Client: The target is a coil containing protein from unclassified Caudoviricetes, possibly just one domain: MKIIEGRIVKPVPLEELKGGDVFLFENDYYMKTIGFVKDVGHLGVVNLETGDRFEMLRSEQVVPVEAELHIK

The starting nanobody, numbered sequentially along its chain, is: QVQLVESGGGSVQAGGSLRLSCAASGNTDSIYVMGWFRQAPGKEREGVAALYTGSGRTYYADSVKGRFTVSLDNAKNTVYLQMNSLKPEDTALYYCAAARRPILGFIRRPETADYWGQGTQVTVSA

The two are predicted to dock like this:
């Protein structure tokens, strides 16, 4: 999967993104996942380069990016 | 419930090596990340290294990259910290910690740890 970074905007809380939105955090690209995380206050994300799933605080500041998925 | 027990601390001269162990017991299937933190006298506790149990990925503080290696022995439910090329500034009380969530940036978020060991002292003399 290739990610082509578009416009960079200022950081926003993770909870403001929609499921499937791509964002930059600490030099890696992530996607916000849809679904109920069991404990309140956290949201699910996946690292787009590794496939690793993590949880982040819903208030965590992330940089939204416009991204394209290129299928060969 | 999970119990963490550290061992392997001690004294060594600069340039030496130590291997710390953290044995986990109890409901260990609920652990998604395990890691090492340290606290030197008069300093804040800082993260050192972490291993995510699902992916096997490891993360390190910049100050220890290339010198320390974290690993997991699933058969023994034991995480290790191999510490090479030790420096006096590595002197600290080292704690094992674990979380029931795959917390992104675990070594920077000690408040997210669900379980802590009692700590093992590492002292590095010049």
């Amino acid at each position: 999967m290739k990610i082509i970074e578009g416009r960079i905007v200022k950081p926003v809380p993770l909870e403001e993104l929609k499921g499937g939105d791509v964002f930059l955090f600490e030099n890696d690209y992530y996607m916000k996942t849809i679904g109920f995380v069991k404990d309140v206050g956290h949201l699910g994300v996946v690292n787009l380069e590794t496939g690793d799933r993590f949880e982040m605080l819903r208030s965590e500041q992330v940089v939204p990016v416009e991204a394209e998925l290129h299928i060969k | 419930q999970v119990q963490l027990v550290e061992s392997g601390g001690g004294s060594v001269q600069a340039g030496g090596s130590l291997r710390l162990s953290c044995a986990a017991s109890g409901n260990t299937d609920s652990i998604y990340v395990m890691g090492w933190f340290r606290q030197a006298p008069g300093k804040e506790r800082e993260g050192v290294a972490a291993l995510y149990t699902g992916s096997g990925r490891t993360y390190y503080a910049d100050s220890v990259k290339g010198r320390f290696t974290v690993s997991l022995d699933n058969a023994k439910n034991t995480v290790y910290l191999q510490m090479n090329s030790l420096k006096p500034e590595d002197t600290a009380l080292y704690y094992c910690a674990a979380a029931r969530r795959p917390i992104l940036g675990f070594i920077r978020r000690p408040e997210t740890a669900d379980y802590w060991g009692q700590g093992t002292q590492v002292t590095v003399s010049a």

Where do they meet?

Consultant: Mostly on the target's strands, where Phe25, Tyr30, Phe54 and Met56 lie among acidic residues such as Glu26, Asp52, Glu55 and Glu60. The nanobody uses its CDR2 and CDR3 loops. Every structure and change in binding here is computed, with nothing measured at the bench.

Client: The first round puts phenylalanine in place of Tyr52, in CDR2, and valine in place of Leu104, in CDR3. What happens?

Consultant: Tyr52 rests on the target's Phe54. Leu104 nestles among the target's Phe25, Tyr30, Phe54 and Met56, and pairs its backbone with Glu55. Computed binding goes down, and no reliable pose emerges. Valine may be too short, but the lost tyrosine hydroxyl could also matter.

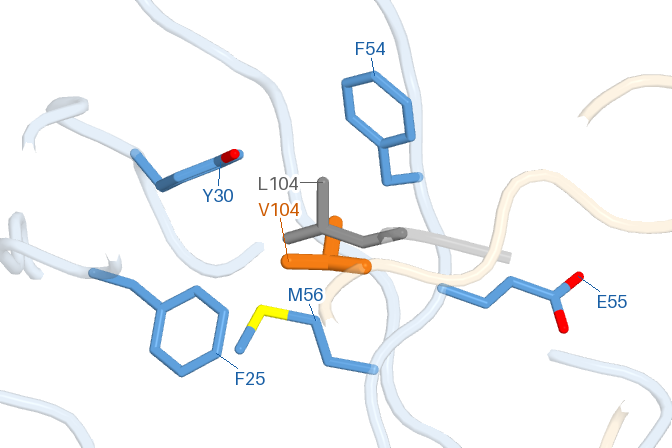
Valine in place of Leu104 near the target's Phe25, Tyr30, Phe54 and Met56, with the old side chain gray, the new orange and the target blue. Dashes in these pictures mark polar contacts in a single prediction; a bond that most other predictions lack is treated as absent in the text.

Client: What about tyrosine in place of Pro102 and glycine in place of Arg109, both in CDR3?

Consultant: Pro102 lies against the target's Phe54 and Glu55, while Arg109 forms a salt bridge with its Glu60. The variant is predicted to bind more weakly, its position uncertain. Either the bulky ring or the missing charge might be responsible.

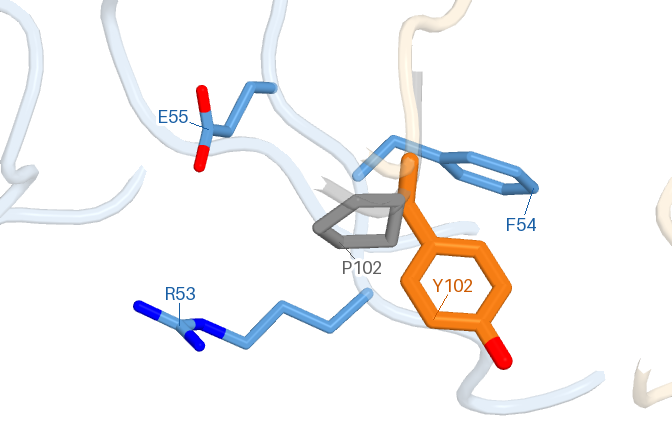
Tyrosine in place of Pro102, beside the target's Arg53, Phe54 and Glu55.

Client: And tyrosine in place of Arg57, in CDR2, with isoleucine in place of Leu104?

Consultant: Arg57 touches the target's Thr50 and pairs with its Asp52; Leu104 fills the hydrophobic patch. Computed binding falls, again without a trustworthy pose. Isoleucine branches nearer the backbone and may fit poorly, though Arg57's charge disappears too.

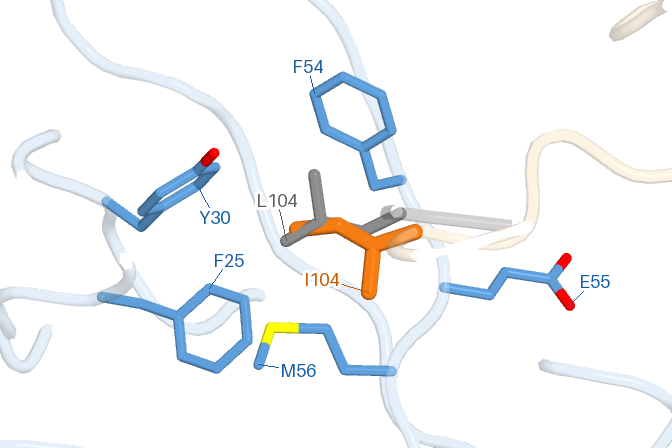
Isoleucine in place of Leu104, among the target's Phe25, Tyr30, Phe54 and Met56.

Client: How does leucine in place of Arg101 fare?

Consultant: This CDR3 arginine makes salt bridges with the target's Asp39 and Glu55. Predicted binding weakens, and the nanobody cannot be placed with confidence. Leucine probably suits these acidic neighbours poorly. The starting design remains our template, the best so far.

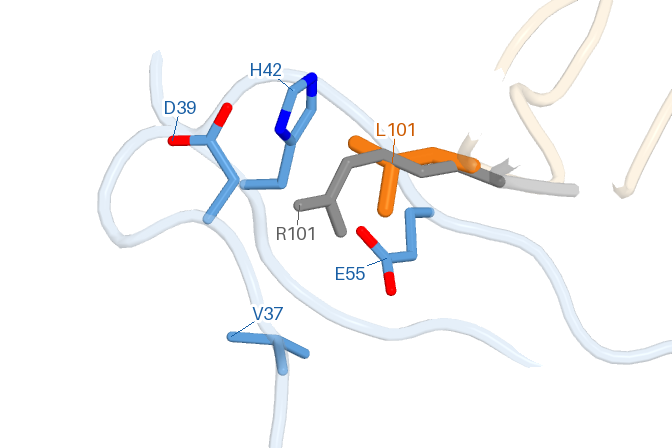
Leucine in place of Arg101, near the target's Asp39, His42 and Glu55.

Client: Suppose we have threonine in place of Ser55 and lysine in place of Pro102?

Consultant: Ser55, in CDR2, only grazes the target's Asp52; Pro102 contacts its Phe54 and bonds to Glu55's backbone. Computed binding goes up, and both substitutions enter the template. Lys102 keeps those contacts, adding a salt bridge to the target's Asp52 and a hydrogen bond to Arg53's backbone. Elsewhere, the binder's Thr112 meets the target's Leu57, and Arg101 loses its Glu55 bridge. Thr55 still only grazes, so lysine is the likelier contributor, though it isn't tested alone.

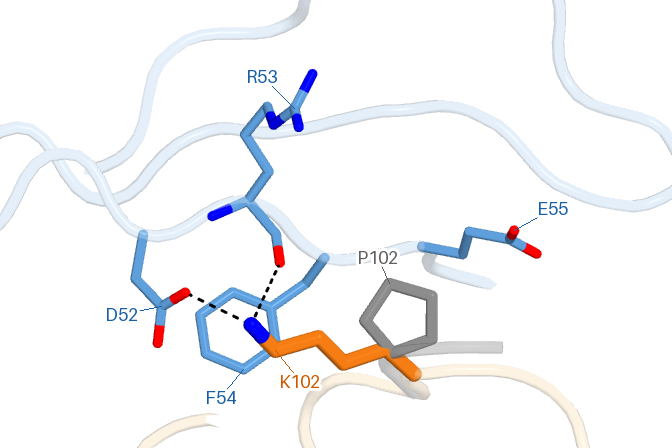
Lysine in place of Pro102, with the target's Asp52, Arg53, Phe54 and Glu55.

Client: What does arginine in place of Leu104 do?

Consultant: Leu104 still occupies the hydrophobic patch. Computed binding is essentially unchanged, so leucine stays. Arginine keeps the packing and backbone bond, while pairing with the target's Glu26 and hydrogen bonding to Tyr30. Its long stem apparently stands in for leucine, and the new bonds may only repay the cost of shedding water from its charge.

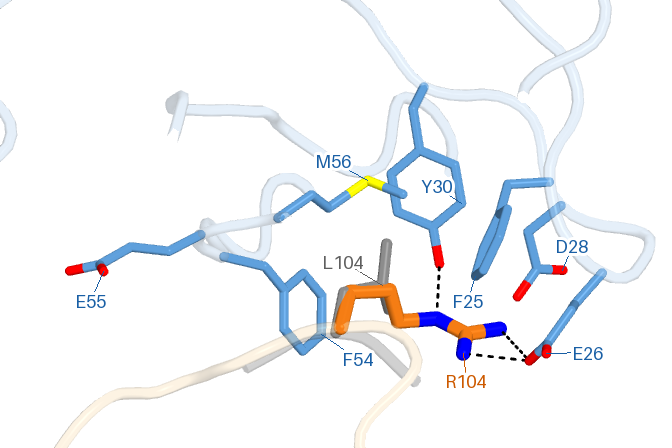
Arginine in place of Leu104, with the target's Phe25, Glu26, Tyr30, Phe54 and Met56.

Client: Within CDR3, what about leucine in place of Ile103 and isoleucine in place of Thr112?

Consultant: Ile103 brushes the target's His42, Phe54 and Glu55, and Thr112 leans on its Leu57. This pair is predicted to bind more weakly. Leu103 settles against the target's His42, Glu55 and Met56, but Ile112 has no lasting contact and Arg101 stops packing against Glu55. Those losses may outweigh the gain.

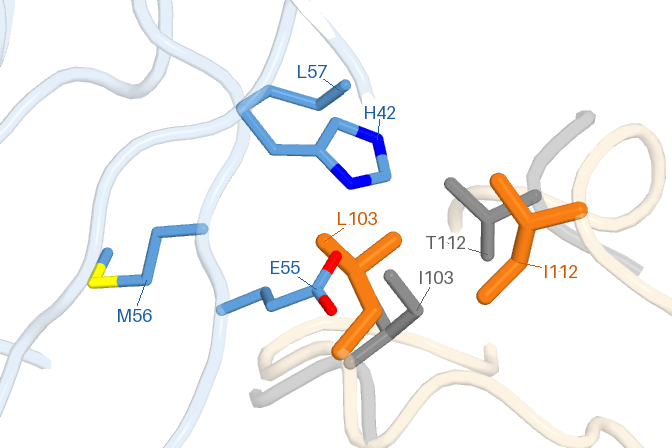
Leucine in place of Ile103 and isoleucine in place of Thr112, near the target's His42, Glu55, Met56 and Leu57.

Client: And glycine in place of Tyr52?

Consultant: Tyr52's ring lies against the target's Phe54. Computed binding drops sharply. Glycine makes no stable contact, and the binder's Lys102 loses its bond to the target's Arg53. The ring probably both covers Phe54 and supports the neighbouring CDR3.

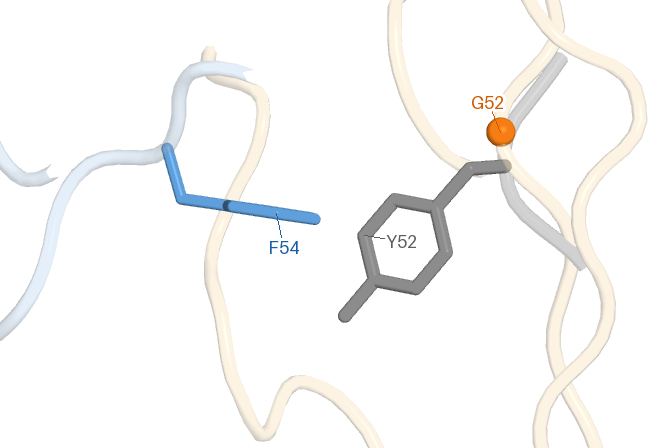
Glycine in place of Tyr52, opposite the target's Phe54.

Client: What comes of arginine in place of Tyr59?

Consultant: This CDR2 tyrosine only skims the target's Tyr30 and Phe54. The variant is predicted to bind more tightly and becomes the template. Arg59 forms a salt bridge with the target's Glu26, and the binder's Glu111 reaches the target's Leu57. A long, positive side chain seems to exploit an acid that tyrosine leaves unused.

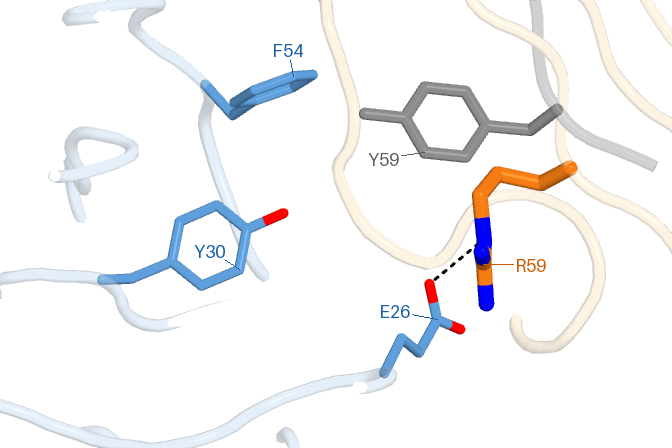
Arginine in place of Tyr59, with the target's Glu26, Tyr30 and Phe54.

Client: How about glutamine in place of Leu104 and isoleucine in place of Arg108?

Consultant: Leu104 sits in the hydrophobic patch, and Arg108, also in CDR3, pairs with the target's Glu26. Computed binding goes down steeply, leaving no dependable pose. Glutamine may bring its polar end into the patch, lacking arginine's reach, while isoleucine gives up a salt bridge. Their shares can't be separated.

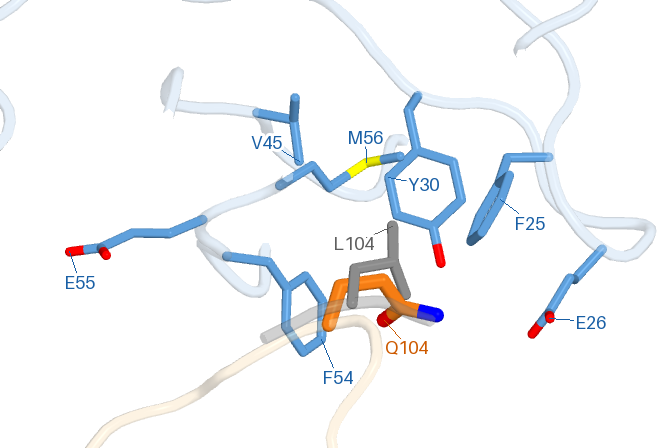
Glutamine in place of Leu104, near the target's Phe25, Tyr30, Phe54 and Met56.

Client: And threonine in place of Arg100?

Consultant: Arg100 is in CDR3 but has no consistent contact with the target. Computed binding holds level, and the template is unchanged. Threonine finds no partner either, suggesting that charge adds little without one.

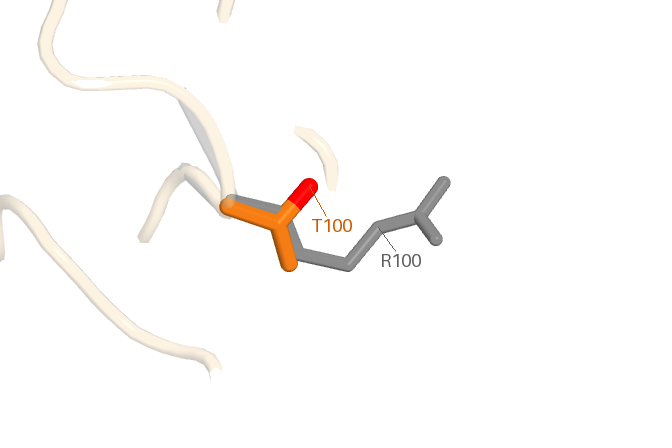
Threonine in place of Arg100, with no target residue near enough to draw.

Client: What about tyrosine in place of Thr112?

Consultant: Thr112 rests against the target's Leu57. The prediction is for weaker binding. Tyrosine hydrogen bonds to the target's His42 instead, and the binder's Glu111 also leaves Leu57. As in the isoleucine variant, a larger residue here may disturb the loop's fit.

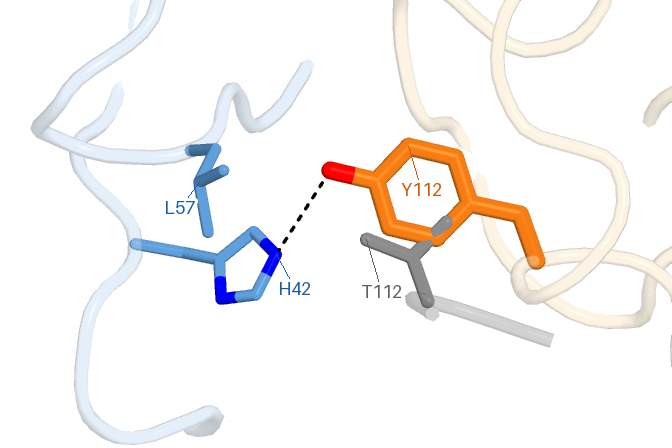
Tyrosine in place of Thr112, with the target's His42 and Leu57.

Client: Take proline in place of Arg101 and glutamine in place of Arg109. What then?

Consultant: Arg101 now lies along the target's His42 and Glu55; Arg109 touches its Leu57 and pairs with Glu60. This variant is predicted to bind much more weakly. Pro101 retains only Glu55, Gln109 trades the salt bridge for a hydrogen bond, and the binder's Arg100 ends up near the target's like-charged Lys38. Removing two positive charges from an acidic site probably hurts, and proline may also bend the loop.

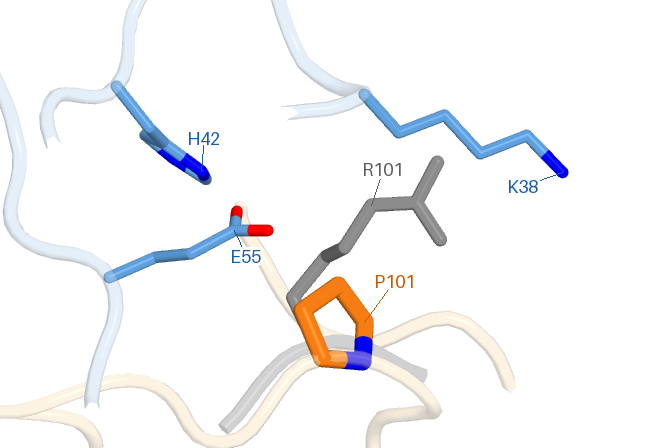
Proline in place of Arg101, near the target's Lys38, His42 and Glu55.

Client: In CDR2, what about histidine in place of Thr55 and leucine in place of Arg57?

Consultant: Thr55 hardly reaches the target's Asp52, and Arg57 now pairs with its Asp28. Computed binding rises, and both substitutions join the template. His55 lies against the target's Thr50, with a backbone hydrogen bond to Asp52, while Leu57 covers Phe54. The binder's Arg59 gains a bond to the target's Tyr30, and Ile103 contacts the target's His42 and Leu57, the latter released by Glu111 and Thr112. Closer packing plausibly outweighs the lost salt bridge, but neither substitution can claim the credit alone.

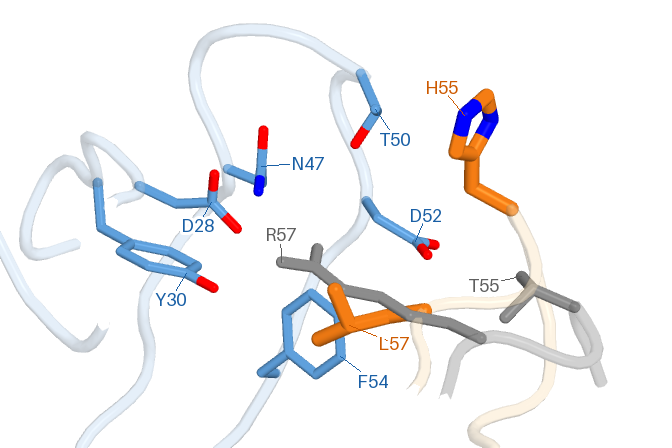
Histidine in place of Thr55 and leucine in place of Arg57, near the target's Asp28, Thr50, Asp52 and Phe54.

Client: And lysine in place of His55, with arginine in place of Leu104?

Consultant: His55 holds the target's Thr50 and Asp52, and Leu104 the hydrophobic patch. Computed binding plunges, with no convincing pose. Arginine alone is neutral on an earlier template, so suspicion falls on lysine, though arginine might also suit this template less well.

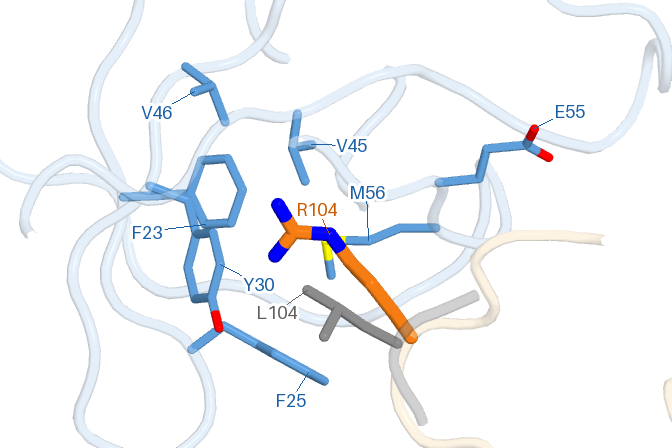
Arginine in place of Leu104, overlaid on the earlier design's pose, near the target's Phe25, Tyr30 and Met56.

Client: What about histidine in place of Thr53 and arginine in place of Gly54?

Consultant: Both CDR2 residues just brush the target's Asp52. The design is predicted to bind more weakly. Neither newcomer holds a target contact, and His55 loses Thr50 and Asp52. Larger side chains may reshape the loop.

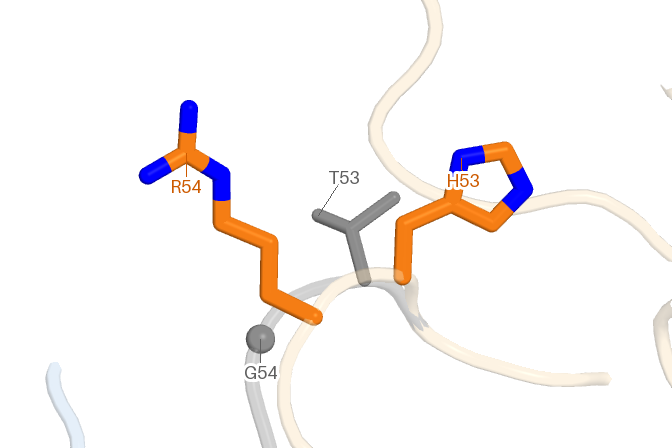
Histidine in place of Thr53 and arginine in place of Gly54, with the old binder overlaid on the new pose and no target residue near enough to draw.

Client: And phenylalanine in place of Tyr52, with glutamate in place of Gly54?

Consultant: Tyr52 contacts the target's Phe54, and Gly54 sits at the edge of its Asp52. Computed binding declines. The new ring keeps that contact, but glutamate brings negative charge near Asp52, and His55 again loses its hold. Repulsion or the loss of glycine's flexibility may explain it, although the missing hydroxyl isn't ruled out.

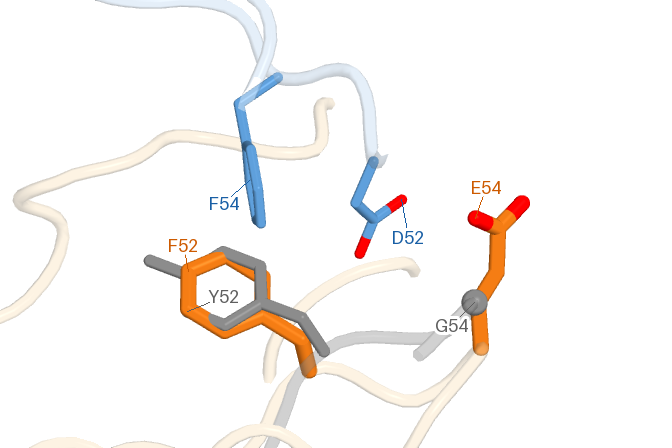
Phenylalanine in place of Tyr52 and glutamate in place of Gly54, beside the target's Asp52 and Phe54.

Client: What does phenylalanine in place of Arg59 do?

Consultant: By now Arg59 forms salt bridges with the target's Glu26 and Asp28, and hydrogen bonds to Tyr30 and Glu26's backbone. Computed binding goes down a long way. Phenylalanine merely rests against Glu26. Like the original tyrosine, it lacks the charge this acidic corner appears to reward.

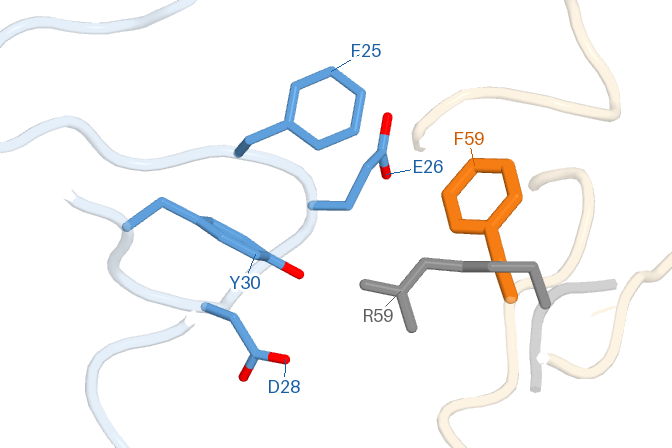
Phenylalanine in place of Arg59, with the target's Phe25, Glu26, Asp28 and Tyr30.

Client: So which design is best overall?

Consultant: The template carrying His55, Leu57, Arg59 and Lys102. It is predicted to bind far more tightly than the start, with moderate confidence in the modelled interface. Its sequence is: QVQLVESGGGSVQAGGSLRLSCAASGNTDSIYVMGWFRQAPGKEREGVAALYTGHGLTRYADSVKGRFTVSLDNAKNTVYLQMNSLKPEDTALYYCAAARRKILGFIRRPETADYWGQGTQVTVSA

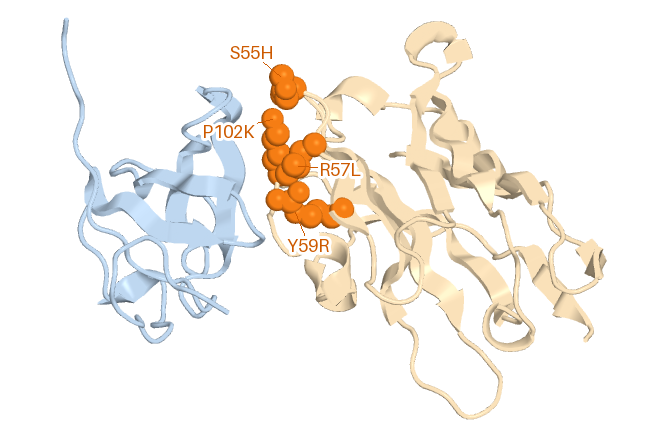
The final complex, with the target pale blue, the binder pale orange and side chains that differ from the start as orange spheres.

Client: What does this target want from a binder?

Consultant: The predictions favor a hydrophobic centre ringed by well-placed positive charges. The binder's Tyr52 and Leu57 cover the target's Phe54, and Leu104 fills the patch beside it, with the backbones of 102 and 104 bonded to the target's Glu55. Around them, Arg59 meets the target's Glu26 and Asp28, Lys102 its Asp52, Arg101 its Glu55, and Arg108 and Arg109 its Glu60. His55 adds contact at the target's Thr50.

The predictions disfavor removing the ring at binder position 52, putting an aromatic at 59, leucine at 101 or tyrosine at 112. With less certainty, since these substitutions come in pairs, avoid enlarging Gly54, putting valine, isoleucine or glutamine at 104, or neutralizing 108 or 109. Extra contacts alone don't ensure tighter predicted binding, especially when they displace existing ones.